The site on this PAS domain-containing protein from Allisonella poses a mixed chemical problem. Hydrophobic and aromatic side chains on its strands lie beside a polar turn and several lysines and arginines, so an antibody Fv has to cover nonpolar surface while accommodating hydrogen-bonding groups and charges. Every structure here is a computed model, and every outcome is a prediction drawn from those models, not a measurement.

Target sequence: MPAALVICEANYQGRILFANQDAEQLYGCKDTSSPWMGKRWVDMIAPEEIPRVLAAIKTYRNRHGTKDMNGEYPGPRRPISLHLIKADGSRRKVNTLGRIVYNQHYGKIMFVLMFES

Starting Fv: VH: QVQLQQSGAEVKKPGESLKISCEASGYSSNFYIYGWVRQMPGKGLEWMGIILPISSDKRYSPPFQGQVTITADRSITTAYLEWSSLKASDTAMYYCARDSLSRDNSYSQPWGQGTLVTVSS VL: DIQMTQSPDSLAVSLGERATINCESSQTLYNEDEGRNLLAWYQQKPGQPPKLLISWASRRASGVPDRFSGSGSGTSFTLTISSLQAEDVAVYYCQQSKHWPVTFGQGTRLEIK

Backbone model:
């Protein structure tokens, strides 16, 4: 099953650090250049949804502040539904499932799987 | 197991350029981060900066910002540390170290064997 | 930047005896969201790169002998070698990873008395 993956810093101004080819296709970009690089995750979703998504991320971080034996944070247990703002300005509904890890150079990093329903 | 192989020792004069390398053996991953650590003679360890090769995102520790350039070649899993104009104060041992975004890395492993750079008149 | 200060600068200990190395940080290394102290210990033997001993203040890395243990929290941390072996001669560094840039202590040289 193809899955779009985005890696970003786990905060409000978090930068997108990586987006795979499937994620680029969900944004409607076909090019080998990544349109995601240098952008923040909040710039890529419908603005009216940002408060809800931030609240979910904050709640997750507050509940799961303890890492497991492998240094991994527990991810959200249920998908978060949201709308991506595609390259052409149109919207695409996706479900997202995230996992947070800690990296000594970047701090908290979120791995986000995105998939259409 | 993965090993980091660094280029050999260098003896240079002030003002010369230099590019040293750190090559990972084995499996490559888009999530690897390569970093460089300086150890001046008789001194401790200092993080210089890091690169995430897949995105070319870089971070430098403040004393090293503008003093060196960190680059990487994703197709051959090699990271580089480069000086455009060496100074005598650049004489040191330079280690590369790796970690990964996909796991908690409150530490770096593995480390390269080190590259001794000597800059003298 | 978070400053890391080790003590002592050097230490001589007889084989089989306990060695204790202290590390202090200029700011707390405890991250309440993670429930961890973001402190690591490295061993560097002569002519070799650093090797990880301890992460999260107290978690031994794979393959590290049980005689190595870490303790402490907040701003004060300790590395203990319960029964010194000849192969433990090295410089030991603490490292914080709570705030970029990641910083090391100045190192503690451990020798056989």
């Amino acid at each position: 099953m193809p899955a779009a993956l985005v890696i970003c810093e786990a905060n409000y101004q978090g930068r997108i650090l990586f987006a795979n080819q499937d994620a680029e296709q969900l944004y409607g970009c076909k090019d080998t250049s990544s349109p995601w690089m240098g952008k923040r995750w909040v710039d890529m979703i419908a603005p009216e949804e940002i408060p809800r998504v931030l609240a979910a991320i904050k709640t997750y971080r507050n509940r799961h502040g303890t890492k497991d034996m492998n240094g991994e944070y527990p991810g959200p247990r249920r998908p978060i539904s949201l709308h991506l703002i595609k390259a052409d300005g149109s919207r695409r509904k996706v479900n997202t499932l995230g996992r947070i890890v800690y990296n000594q150079h970047y701090g908290k990093i979120m791995f986000v799987l995105m998939f259409e329903s | 197991q993965v090993q980091l192989q660094q280029s050999g020792a260098e003896v240079k004069k002030p003002g010369e350029s230099l590019k040293i390398s750190c090559e990972a053996s084995g499996y490559s991953s888009n999530f690897y981060i390569y970093g460089w650590v300086r150890q001046m003679p008789g001194k401790g360890l200092e993080w210089m900066g890091i690169i995430l090769p897949i995105s070319s995102d870089k971070r430098y520790s403040p004393p090293f910002q503008g003093q060196v350039t960190i680059t990487a070649d994703r197709s051959i899993t090699t990271a580089y540390l480069e000086w455009s104009s060496l100074k005598a104060s650049d004489t040191a041992m330079y280690y590369c170290a790796r970690d990964s975004l996909s796991r908690d890395n409150s530490y770096s492993q593995p480390w390269g064997q080190g590259t001794l750079v000597t800059v003298s008149s | 930047d978070i400053q890391m200060t080790q003590s002592p600068d050097s230490l001589a200990v007889s084989l089989g005896e306990r060695a204790t190395i202290n590390c202090e940080s200029s700011q707390t290394l405890y991250n309440e969201d993670e429930g961890r102290n973001l402190l690591a210990w490295y061993q560097q033997k002569p002519g070799q790169p650093p090797k990880l001993l301890i992460s999260w203040a107290s978690r031994r890395a794979s393959g590290v002998p049980d005689r190595f243990s870490g303790s402490g929290s907040g701003t004060s941390f300790t590395l203990t070698i319960s029964s010194l072996q000849a192969e433990d001669v090295a410089v030991y560094y603490c490292q914080q990873s709570k705030h970029w840039p990641v910083t090391f202590g100045q190192g503690t040289r451990l020798e056989i008395k």

Numbering runs sequentially along each chain, without an antibody scheme. Each variant is built on and compared with the reference, the best design so far, which at first is the starting Fv.

## Variant 1

With heavy-chain D104P in CDR-H3 and light-chain S97R in CDR-L3, the modelled interface deteriorates. The proline, like the aspartate, only grazes the target. The arginine still lies against target Q104 but lacks the serine's backbone hydrogen bond to target Y102, and CDR-H3 loses hydrogen bonds to target N103 and Q104. Either added bulk or a stiffer loop could disturb this polar network.

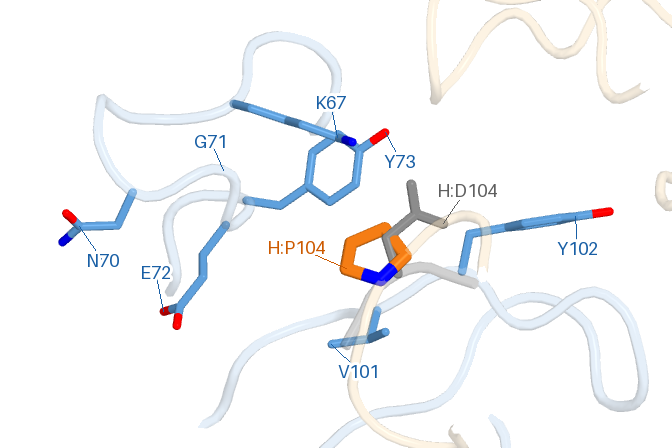
Heavy-chain D104P, with the old side chain gray, the new one orange, and target residues including K67, G71 and Y102 blue. Each close-up shows one of several predicted models, with close polar atoms joined by dashes; the discussion ignores those that don't recur across predictions.

## Variant 2

Heavy-chain I33F in CDR-H1 and D57Y in CDR-H2 are strongly disfavored by the calculation. In the reference, both positions rest against target Y106, and the aspartate also hydrogen-bonds to it and forms a salt bridge with target R15. The variant cannot be placed reliably, so its contacts are unknown. Lost charge pairing and crowding by the new rings are both plausible causes.

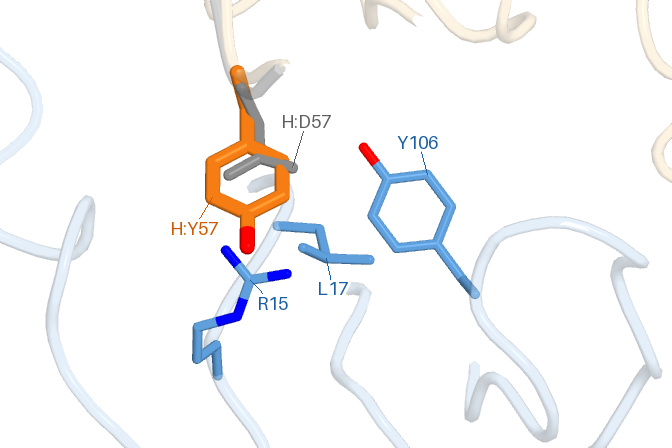
Heavy-chain D57Y, laid onto the reference pose, with target R15, L17 and Y106.

## Variant 3

Heavy-chain N105E in CDR-H3 and light-chain W100F in CDR-L3 improve predicted binding. The glutamate lacks the asparagine's backbone hydrogen bond to target Y102 in this model, and the smaller ring has less contact with target H105. Light-chain S97 gains a hydrogen bond to target Q104, but otherwise the contacts do little to explain the result. Both edits enter the reference.

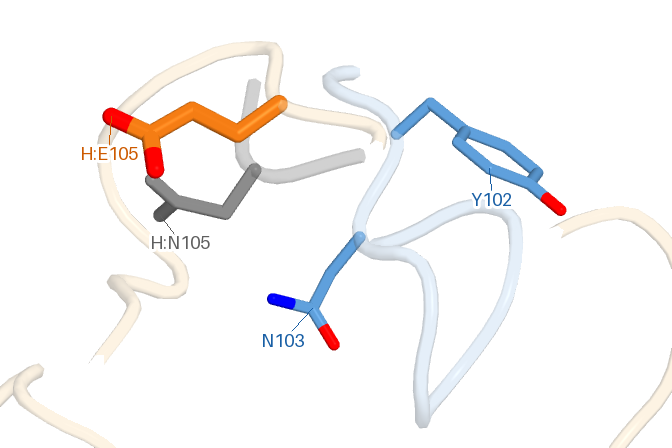
Heavy-chain N105E beside target Y102 and N103.

## Variant 4

Pairing heavy-chain D57F with the light-chain reversion F100W sharply reduces predicted binding, and no dependable pose emerges. Phenylalanine cannot reproduce the aspartate's salt bridge to target R15 or its hydrogen bond to target Y106. Since the starting Fv docks with the tryptophan present, the heavy-chain edit is the likelier cause.

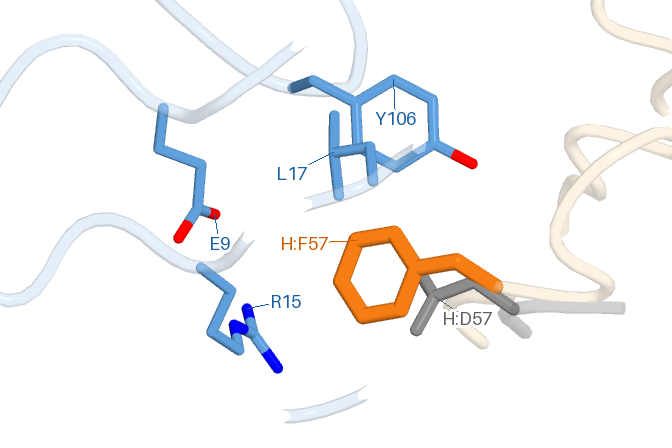
Heavy-chain D57F with target E9, R15, L17 and Y106.

## Variant 5

Heavy-chain R103Y and S106Y, both in CDR-H3, leave predicted binding essentially unchanged. Position 103 skims target V101 and Y102 with either side chain. The tyrosine at 106 settles against target Y102 while light-chain E34 loses its contact there, so one interaction may simply replace another. The reference stands.

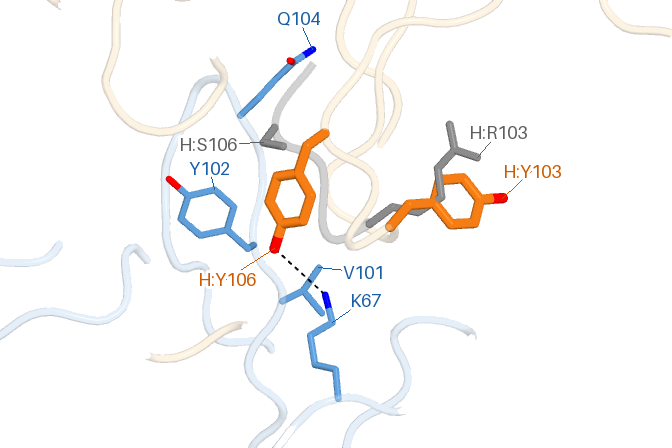
Heavy-chain R103Y and S106Y near target K67, V101, Y102 and Q104.

## Variant 6

Heavy-chain F31L in CDR-H1 and D99E in CDR-H3 are favored by the calculation. The glutamate keeps the aspartate's hydrogen bonds to target N103, Q104 and H105 and adds packing against Q104, so its extra methylene may fit this turn better. The leucine gives up the phenylalanine's packing with target L5, I7, F18 and F111, only just reaching I7. That loss is evidently affordable, although the two effects cannot be separated. Both edits are carried forward.

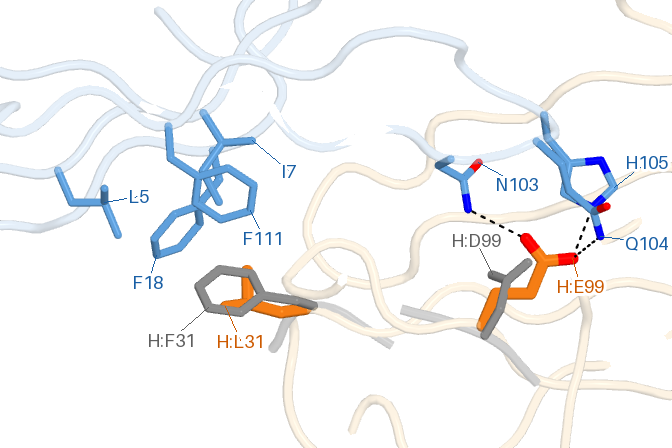
Heavy-chain F31L and D99E with target residues including I7, F18, N103, Q104 and H105.

## Variant 7

After heavy-chain L101K and S106W in CDR-H3, the modelled interface deteriorates severely. The leucine sits against target N103 and Y106, whereas the lysine finds no lasting partner. The tryptophan, replacing a marginal serine, spreads over target V101, Y102, N103, I109 and F111 and bonds to the Y102 backbone, while heavy-chain D104 and E105 lose their bonds to that backbone. The loop appears to rearrange at a cost that the new packing does not repay.

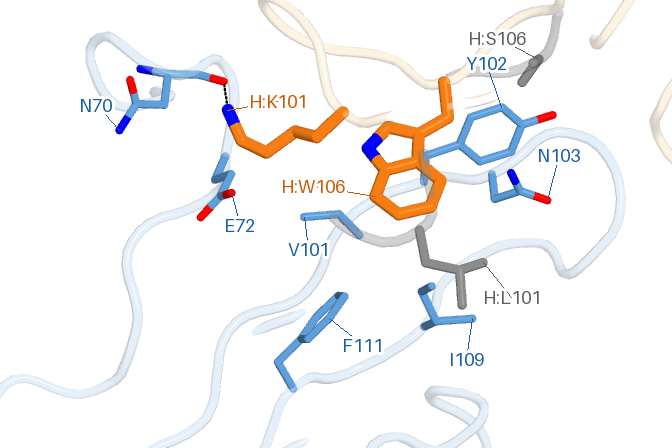
Heavy-chain L101K and S106W, with the old binder laid onto the new pose, near target Y102, N103, I109 and F111.

## Variant 8

Heavy-chain E99D, S102L and D104P, all in CDR-H3, reduce predicted binding. The shorter acid at 99 touches target H105 but hydrogen-bonds only to Q104. The proline loses the aspartate's bond to the target Y102 backbone, and heavy-chain E105 loses its own as well. Position 102 contacts target F111 as either serine or leucine. Thinner hydrogen bonding probably accounts for the decline.

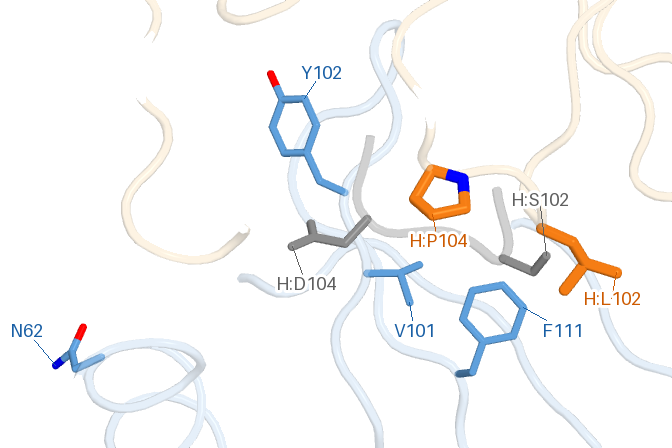
Heavy-chain D104P and S102L with target N62, V101, Y102 and F111.

## Variant 9

Heavy-chain I54T in CDR-H2 and light-chain R36Y in CDR-L1 are disfavored by the calculation. Isoleucine packs against target F18, which the smaller, more polar threonine merely brushes. The tyrosine makes only faint contact with target K67, where the arginine has no stable partner. A salt bridge from light-chain D33 to target R61 and the backbone bond from heavy-chain E105 to target Y102 also disappear, so either edit could be responsible.

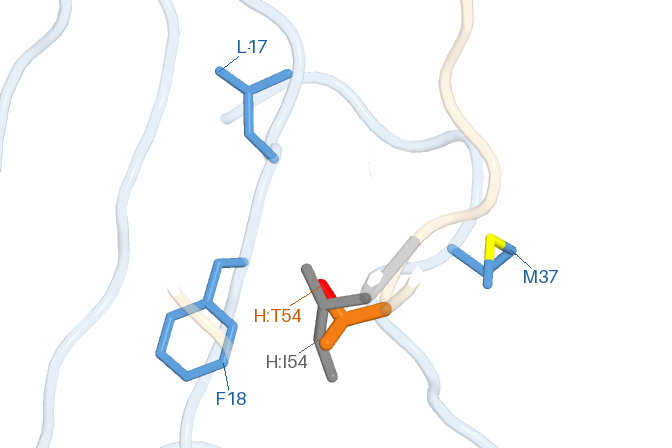
Heavy-chain I54T beside target L17, F18 and M37.

## Variant 10

With heavy-chain D57N and L101Y and light-chain V102S in CDR-L3, predicted binding is greatly reduced. The model gives no trustworthy placement, leaving only the old contacts to reason from. Asparagine removes the charge facing target R15, tyrosine adds bulk where leucine meets target N103 and Y106, and serine offers less nonpolar surface to target Q104 and H105. Any of these could contribute.

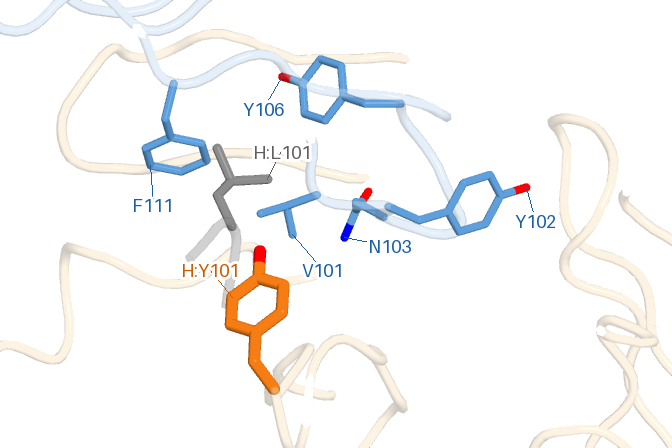
Heavy-chain L101Y, laid onto the reference pose, with target residues including N103, Y106 and F111.

## Variant 11

Heavy-chain D57G and S108N make the modelled interface deteriorate sharply. In CDR-H3, the asparagine preserves the serine's hydrogen bond to target Q104. Glycine bonds to target Y106 through its backbone but loses both the packing there and the salt bridge with target R15. Bonds from heavy-chain E99 to target H105 and from light-chain S97 to target Q104 also go. Since small and large replacements alike accompany steep losses, the missing carboxylate is a better explanation than crowding.

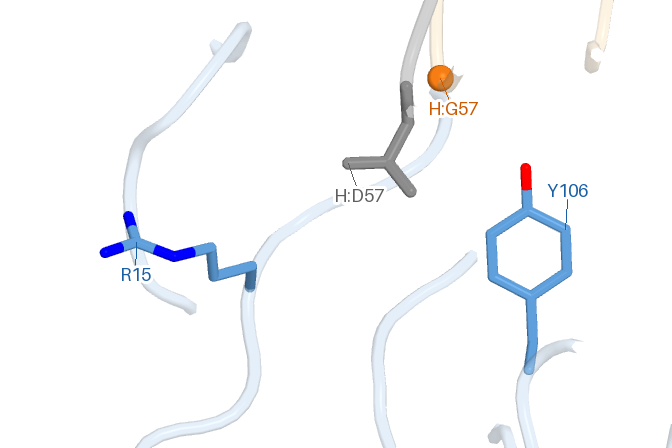
Heavy-chain D57G with target R15 and Y106.

## Variant 12

Heavy-chain S106R and light-chain L38D in CDR-L1 produce no clear change in predicted binding. The arginine packs against target Y102, which the serine scarcely reaches, while the aspartate gives up the leucine's contact with that residue. Light-chain S97 also loses its hydrogen bonds to target Y102 and Q104. The gain may offset the losses, and neither edit is kept.

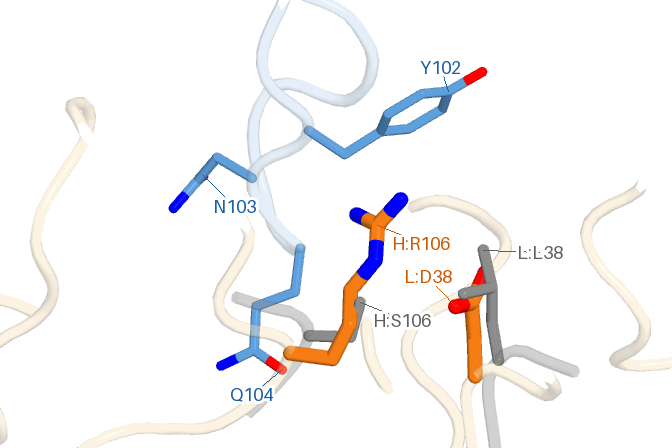
Heavy-chain S106R and light-chain L38D near target Y102, N103 and Q104.

## Variant 13

With heavy-chain S100L and D104N in CDR-H3, predicted binding is about the same. Position 100 goes from a glancing contact with target N103 to no steady contact. The asparagine retains the aspartate's packing and hydrogen bond at target Y102, suggesting that this interaction needs no charge. The reference is retained.

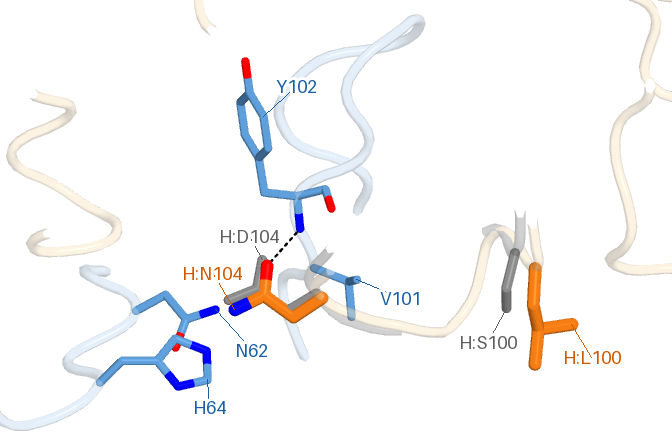
Heavy-chain S100L and D104N with target N62, H64, V101 and Y102.

## Variant 14

With heavy-chain Y34I and light-chain N31D and V102P, the modelled interface improves. In CDR-L1, an asparagine that hardly meets target Y102 becomes an aspartate salt-bridged to target K108. In CDR-L3, proline keeps the valine's packing against target Q104 and H105. Heavy-chain position 34, in CDR-H1, has no steady target contact before or after, so any effect is presumably indirect. The new charge pair is the most visible explanation, though it is not tested alone. All three edits join the reference.

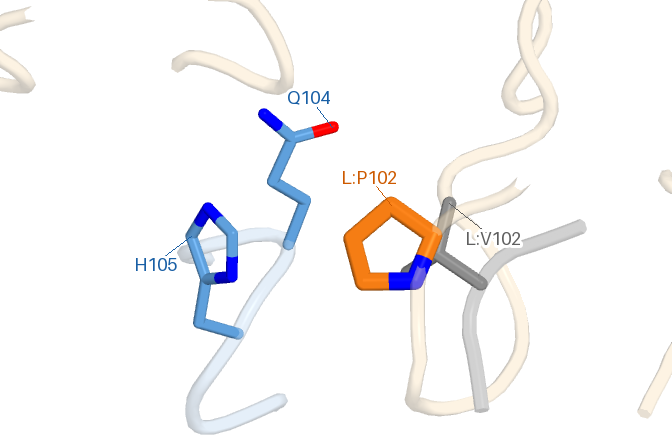
Light-chain V102P beside target Q104 and H105.

## Variant 15

Heavy-chain I54V and S106P with light-chain K98R are neither favored nor disfavored by the calculation. Valine maintains the contact with target F18, and proline the contact with target Y102. In CDR-L3, position 98 bonds to target Y102 through its backbone, which arginine supplies as lysine does. Heavy-chain E105 loses its backbone bond to target Y102 without evident net cost. The edits are not adopted.

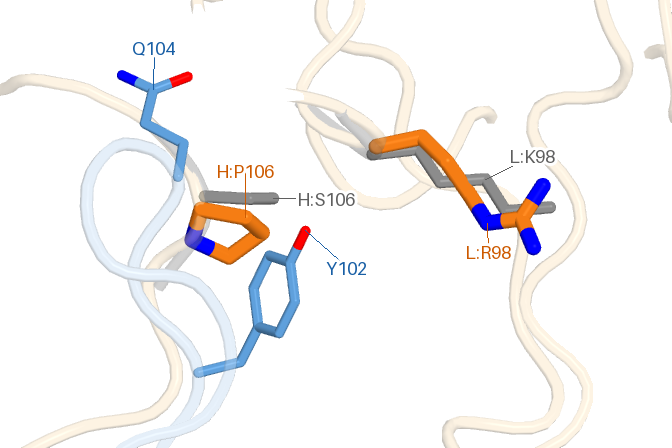
Heavy-chain S106P and light-chain K98R with target Y102 and Q104.

## Variant 16

Heavy-chain I54V and S102L leave predicted binding effectively unchanged. Valine again rests on target F18. Leucine keeps the serine's backbone bond to target R99 and adds contact with target F111, while heavy-chain L31 reaches target F18. The extra nonpolar contact brings no clear benefit, and the reference stays.

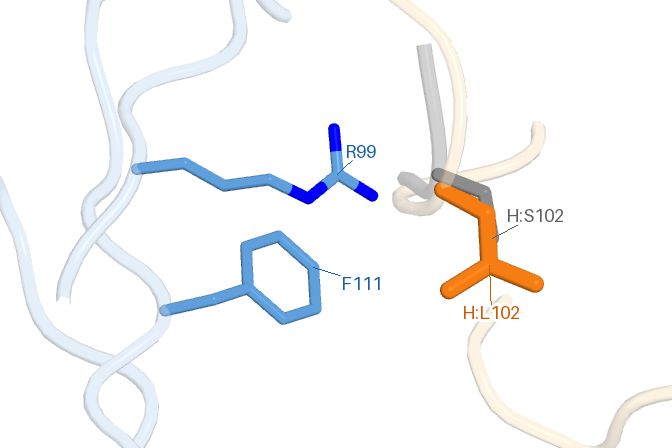
Heavy-chain S102L near target R99 and F111.

## The resulting design

The best design is variant 14, whose predicted binding is far better than that of the starting Fv and whose interface is modelled with confidence. It carries heavy-chain F31L, Y34I, D99E and N105E, and light-chain N31D, W100F and V102P.

Final Fv: VH: QVQLQQSGAEVKKPGESLKISCEASGYSSNLYIIGWVRQMPGKGLEWMGIILPISSDKRYSPPFQGQVTITADRSITTAYLEWSSLKASDTAMYYCARESLSRDESYSQPWGQGTLVTVSS VL: DIQMTQSPDSLAVSLGERATINCESSQTLYDEDEGRNLLAWYQQKPGQPPKLLISWASRRASGVPDRFSGSGSGTSFTLTISSLQAEDVAVYYCQQSKHFPPTFGQGTRLEIK

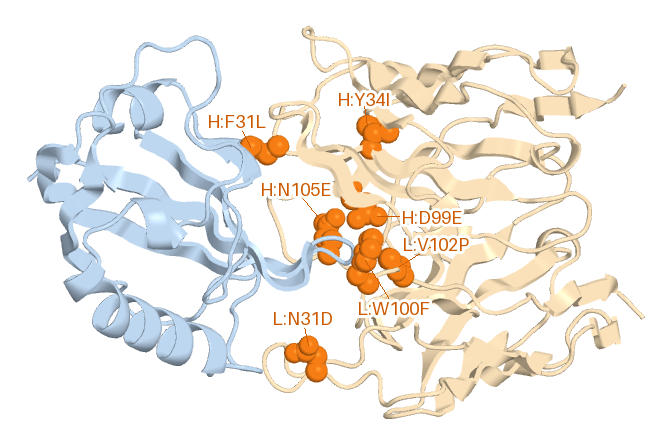
The whole final complex, with the target pale blue, the binder pale orange, and side chains that differ from the start as orange spheres.

## What this target wants

Because the edits come in groups, preferences at single positions are inferences. The predictions most consistently favor aspartate at heavy-chain 57, facing target R15 and Y106. They also favor a polar network around target N103, Q104 and H105, supplied by glutamate at heavy-chain 99 with heavy-chain S108 and light-chain Q95 and S97. Nonpolar side chains enclose it: heavy-chain I50 and L101, and light-chain F100 and P102.

At the edges, the models favor isoleucine or valine at heavy-chain 54 against target F18, and acids at light-chain 31, 33 and 34 facing the basic target residues K108, R61 and K67.

The predictions argue against replacing heavy-chain D57, putting lysine or tyrosine at heavy-chain 101, or placing proline at heavy-chain 104, where aspartate or asparagine can bond to the target backbone. Heavy-chain 106 accepts several side chains, though tryptophan is suspect. Extra packing there or at heavy-chain 102 brings no net predicted gain in these variants, so preserving the charge pairs and the polar network takes priority over adding bulk.